Engineer: What surface of the target does this antibody cover? The target is a thioredoxin family protein from Cytophagales: MNAPQTLFSSKTIRQTYTYTEYLALMDQVVAQKQTTGPKQSPELAEYTRLNQYRMHRLDKTLVLDPVLQQLVFQIATPQTWYVLTEAWCGDAAQNLPVIAKVAQVNPNITLTLLLRDEHPELMDAYLTHGGRSIPKLIAMDNSGQELFTWGPRPQALQELVEEHKKNPVKSYPEFLEDVQRWYNADKTQSVQLELTELLKTIYV

The starting design is an Fv: VH: EVQLVESGGGLVQPGGSLRLSCAASGFTLSDLAVHWVRQAPGKGLEWVASIFPGSGNTYYADSVKGRFTISADTSKNTAYLQMNSLRAEDTAVYYCARRGRLTRDGLEIYWGQGTLVTVSS VL: DIQMTQSPSSLSASVGDRVTITCRASQSIGYSLAWYQQKPGKAPKLLIYSASSLASGVPSRFSGSRSGTDFTLTISSLQPEDFATYYCQQVNLSLTLTFGQGTKVEIK

Analyst: It covers a largely helical patch, with neighbouring loops and the end of the target chain. The structures and outcomes here are all computed predictions, not measurements. HC and LC mark the binder's heavy and light chains, and numbering runs sequentially along each chain.

Engineer: Would swapping the starting design for the HC p.Arg104Pro candidate improve our hit?

Analyst: No, it is predicted to be a large setback. HC Arg104, in CDR-H3, forms a salt bridge with target Glu146. Proline removes the charge and restricts the backbone, and either could matter, but the candidate has no reliable pose to inspect. The starting design remains the template, our best so far.

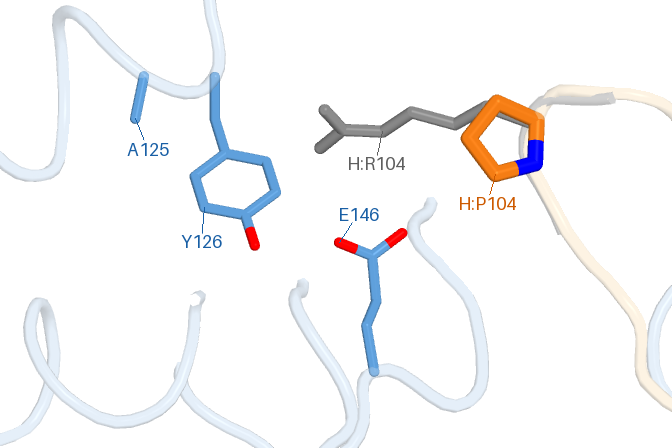
HC p.Arg104Pro is overlaid on the template's pose near target Ala125, Tyr126 and Glu146, with the old side chain gray, the new one orange and target residues blue. Dashes in these pictures mark polar contacts in a single prediction; the text goes by what most predictions agree on, which may be fewer bonds.

Engineer: Does LC p.Ile29Leu/p.Tyr49His reduce affinity?

Analyst: No, it raises predicted affinity, and both mutations enter the template. LC position 29, in CDR-L1, only grazes target Glu197 and Lys200 with either side chain. Framework LC Tyr49 rests against target Thr201, which histidine hardly reaches. These contacts don't explain the gain, and neither mutation can be credited alone.

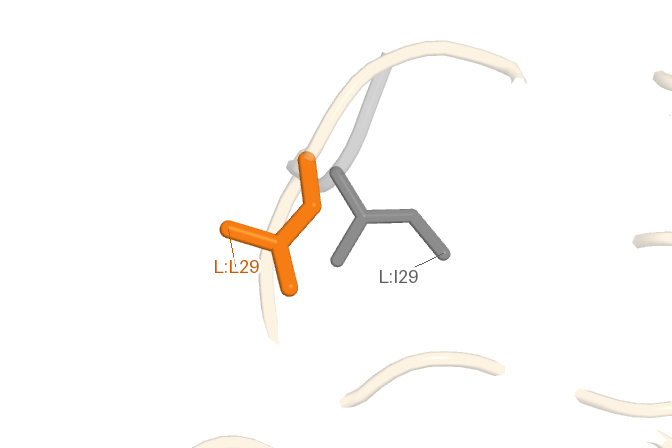
LC p.Ile29Leu is shown with no target residue close enough to draw.

Engineer: Would HC p.Phe52Arg outcompete the template?

Analyst: Yes, the prediction is that it would, so it is carried forward. In CDR-H2, phenylalanine lies against target Gln74, Tyr203 and Val204. Arginine keeps the Tyr203 contact and hydrogen-bonds to both the backbone and side chain of Gln74. HC Ser55 and Asn57 lose their bonds to that glutamine, but arginine, with its reach and multiple donors, may be the better partner.

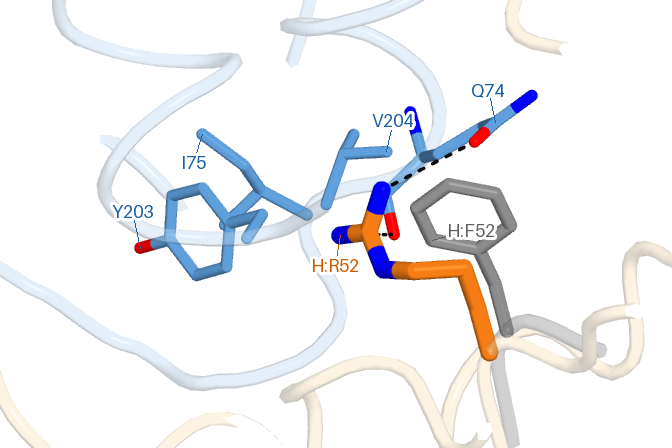
HC p.Phe52Arg is shown beside target Gln74, Ile75, Tyr203 and Val204.

Engineer: Evaluate the effect of HC p.Asp31Met on affinity.

Analyst: Predicted affinity falls sharply. HC Asp31, in CDR-H1, sits against target Ile75, Ala76 and Tyr203 and hydrogen-bonds to the backbone of target Ala76 and Thr77. Methionine is a poor substitute for a carboxylate that accepts backbone hydrogen bonds. That is a likely cause, though the candidate's placement is uncertain.

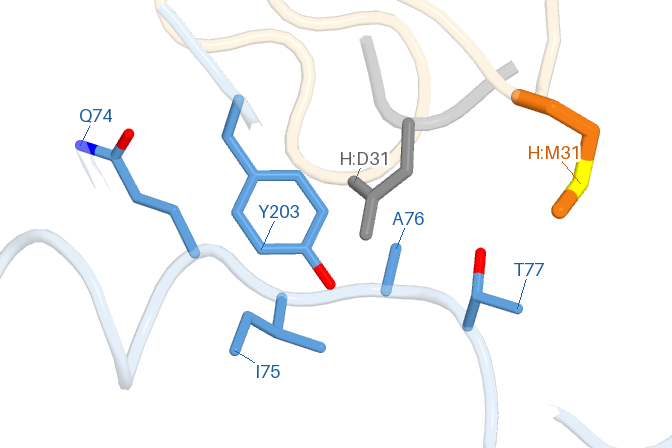
HC p.Asp31Met is overlaid on the template's pose near target Ile75, Ala76, Thr77 and Tyr203.

Engineer: Tell me plainly whether LC p.Leu29Phe/p.Leu95Arg helps or harms binding.

Analyst: It harms predicted binding badly. LC Leu95, in CDR-L3, nestles against target Gln70 and Leu71, whereas arginine finds no lasting partner. LC Phe29 gains a backbone hydrogen bond to target Lys200, and CDR-H3 picks up contacts, but CDR-H1 loses contacts with target Ile75, Tyr203 and Val204. A charge may suit the leucine's site poorly, although the two mutations aren't separated here.

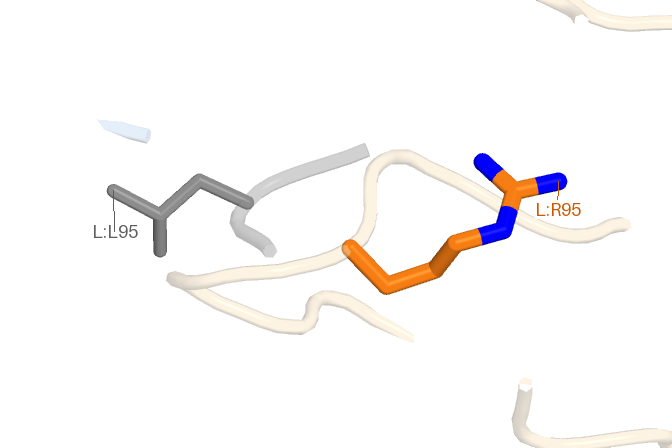
LC p.Leu95Arg is shown with the template overlaid on the new pose and no target residue near enough to draw.

Engineer: Would replacing the template with LC p.Leu95Ile improve our hit?

Analyst: No, a major setback is predicted. Isoleucine gives up leucine's packing against target Gln70 and Leu71 and merely brushes target Val204. The binder shifts: HC Arg99 gains a bond to the backbone of target Leu147, while HC Asp31 loses target Ile75 and Ala76. Both side chains are hydrophobic and equal in size, so shape probably matters, since isoleucine branches closer to the backbone.

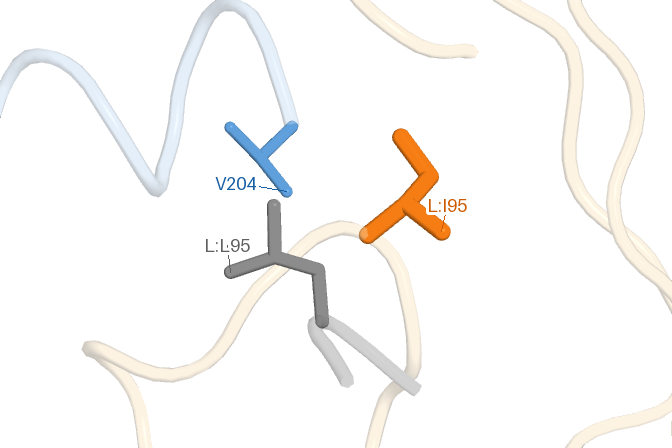
LC p.Leu95Ile is shown near target Val204, with the template overlaid on the new pose.

Engineer: Does HC p.Ser55Asn lower affinity?

Analyst: Yes, modelled affinity drops steeply. HC Ser55, in CDR-H2, tucks against target Gln74. The larger asparagine might crowd that spot, but without a trustworthy pose this is conjecture.

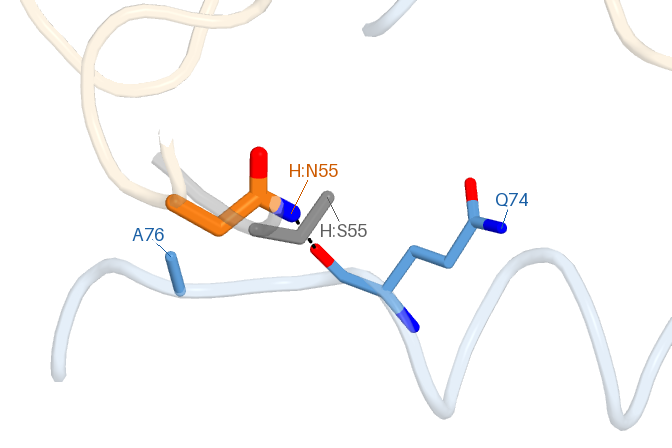
HC p.Ser55Asn is shown beside target Gln74 and Ala76.

Engineer: Would LC p.Leu95Asn beat the template to the target?

Analyst: No, it is expected to lose heavily, and it cannot be placed with confidence. A polar amide probably cannot reproduce leucine's fit against target Gln70 and Leu71. Together with the arginine and isoleucine candidates, this suggests the site needs both leucine's hydrophobicity and its shape.

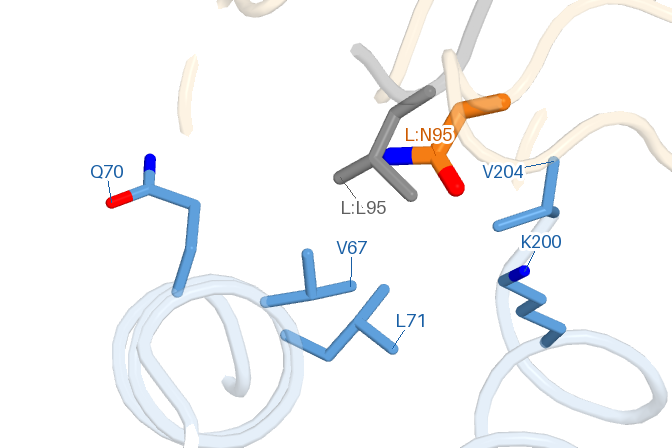
LC p.Leu95Asn is shown with target Val67, Gln70, Leu71, Lys200 and Val204.

Engineer: Assess what HC p.Tyr59Phe does to affinity.

Analyst: Computed affinity decreases greatly. HC Tyr59, in CDR-H2, hydrogen-bonds to target Gln70 and Gln74. Phenylalanine lacks only the hydroxyl, yet makes no stable contact. The binder moves, and CDR-H1 loses contacts with target Ile75, Tyr203 and Val204, so the hydroxyl seems to help hold the whole arrangement.

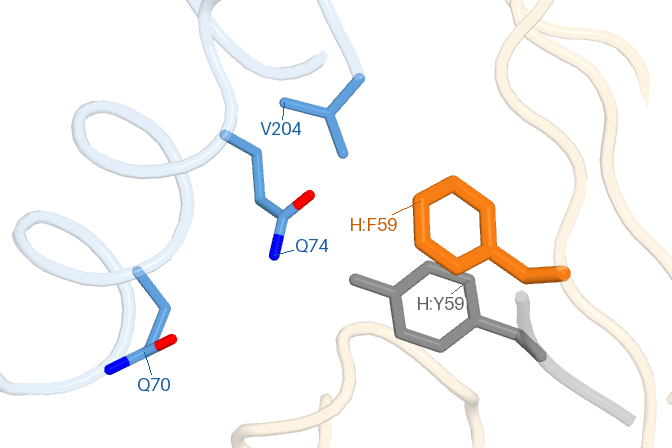
HC p.Tyr59Phe is shown with target Gln70, Gln74 and Val204.

Engineer: In plain terms, does LC p.Leu93Arg help or harm?

Analyst: It helps predicted binding and joins the template. LC Leu93, in CDR-L3, leans on target Val67. Arginine preserves that contact and adds a salt bridge to target Asp65, while LC Val91 gains a backbone hydrogen bond to target Lys200. Arginine's hydrocarbon stem plausibly does leucine's job while its charged tip reaches the acid.

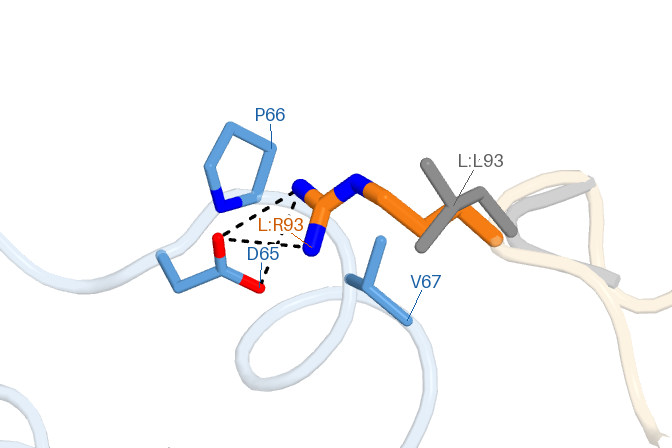
LC p.Leu93Arg is shown beside target Asp65, Pro66 and Val67.

Engineer: Would trading the template for HC p.Ala33Arg/p.Arg52Asn be an improvement?

Analyst: No, the prediction is a setback. HC Ala33, in CDR-H1, touches target Val204 and shares a backbone-to-backbone hydrogen bond with target Tyr203. Arginine there keeps only the Val204 contact. HC Asn52 still bonds to the backbone of target Gln74, but loses the side-chain bond and the packing against Gln74 and Tyr203. HC Arg101 also stops leaning on target Gln145, and LC Val91 loses its bond to target Lys200. Either mutation could be responsible.

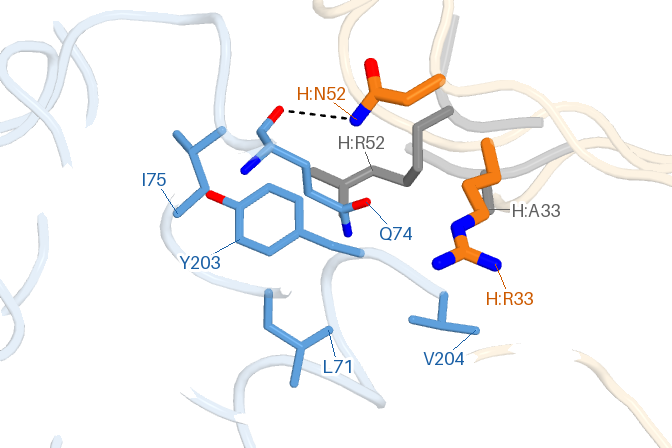
HC p.Ala33Arg/p.Arg52Asn is shown with target Leu71, Gln74, Ile75, Tyr203 and Val204.

Engineer: Does HC p.Arg52Phe/LC p.Gly30Tyr reduce affinity?

Analyst: Yes, predicted affinity is much lower. HC Phe52 lies against target Gln74, Tyr203 and Val204 without arginine's hydrogen bonds. In CDR-L1, LC Tyr30 presses on target Leu193 and Glu197, which glycine only skims. However, LC Tyr31 loses its backbone bond to Glu197, and HC Asn57 loses contact with Gln74. The result fits the earlier preference for HC Arg52, but the tyrosine's share is unknown.

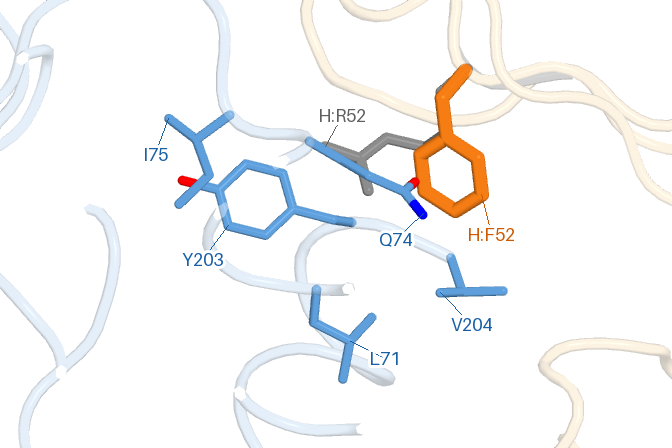
HC p.Arg52Phe is shown with target Leu71, Gln74, Ile75, Tyr203 and Val204.

Engineer: Would LC p.Leu97Lys outcompete the template?

Analyst: No, it is predicted to lose by a wide margin, and no dependable pose emerges. LC Leu97, in CDR-L3, makes only glancing contact with target Val204, so direct contacts explain little. A charge here might disturb the loop or the pairing of the two chains.

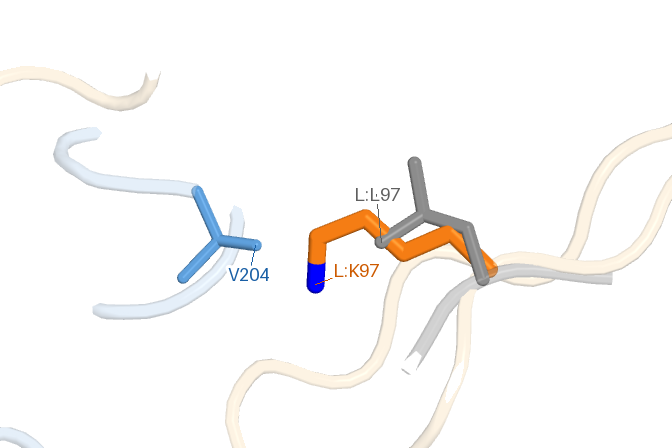
LC p.Leu97Lys is overlaid on the template's pose near target Val204.

Engineer: Evaluate the effect of HC p.Ala33Val/LC p.Ser50Ala on affinity.

Analyst: Modelled affinity decreases sharply. HC Val33 touches target Tyr203 and Val204 but lacks alanine's backbone bond to Tyr203. In CDR-L2, LC Ala50 loses serine's hydrogen bond to target Thr201. HC Asp31 also loses contacts with target Ile75, Ala76 and Thr77. Both larger residues tried at HC position 33 lack that backbone bond, which suggests limited room, though neither appears alone.

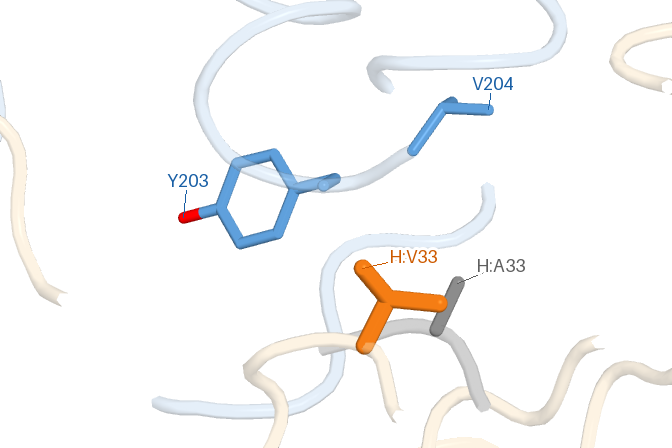
HC p.Ala33Val is shown beside target Tyr203 and Val204.

Engineer: Which design comes out best overall?

Analyst: The one carrying HC p.Phe52Arg and LC p.Ile29Leu/p.Tyr49His/p.Leu93Arg. It is predicted to bind far better than the start, with a confidently modelled interface. Its sequence is: VH: EVQLVESGGGLVQPGGSLRLSCAASGFTLSDLAVHWVRQAPGKGLEWVASIRPGSGNTYYADSVKGRFTISADTSKNTAYLQMNSLRAEDTAVYYCARRGRLTRDGLEIYWGQGTLVTVSS VL: DIQMTQSPSSLSASVGDRVTITCRASQSLGYSLAWYQQKPGKAPKLLIHSASSLASGVPSRFSGSRSGTDFTLTISSLQPEDFATYYCQQVNRSLTLTFGQGTKVEIK

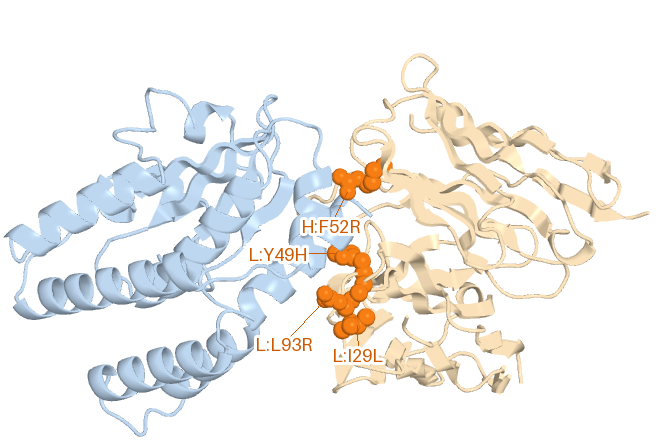
The whole final complex is shown with the target pale blue, the binder pale orange and side chains that differ from the start as orange spheres.

Engineer: What does this target want from a binder?

Analyst: The predictions favor hydrogen bonds to its exposed backbone: HC Asp31 to target Ala76 and Thr77, and HC Ala33, His35 and Arg99 to the stretch from target Thr201 to Val204. They favor polar partners for target Gln70 and Gln74, supplied by the HC Tyr59 hydroxyl and HC Arg52, with a small serine at HC 55 and leucine at LC 95.

Around that core, arginines pair with acids: LC Arg93 with target Asp65, HC Arg101 with target Asp141, and HC Arg104 with target Glu146. LC Tyr31 and Ser32 bond to target Glu197, and LC Ser50 to target Thr201.

The predictions disfavor removing the polar groups at HC 31 and 59, proline at HC 104, lysine at LC 97 and, less certainly, bulk at HC 33. Even modest changes at HC 55 or LC 95 fare much worse, so chemical similarity alone is a poor guide on this surface.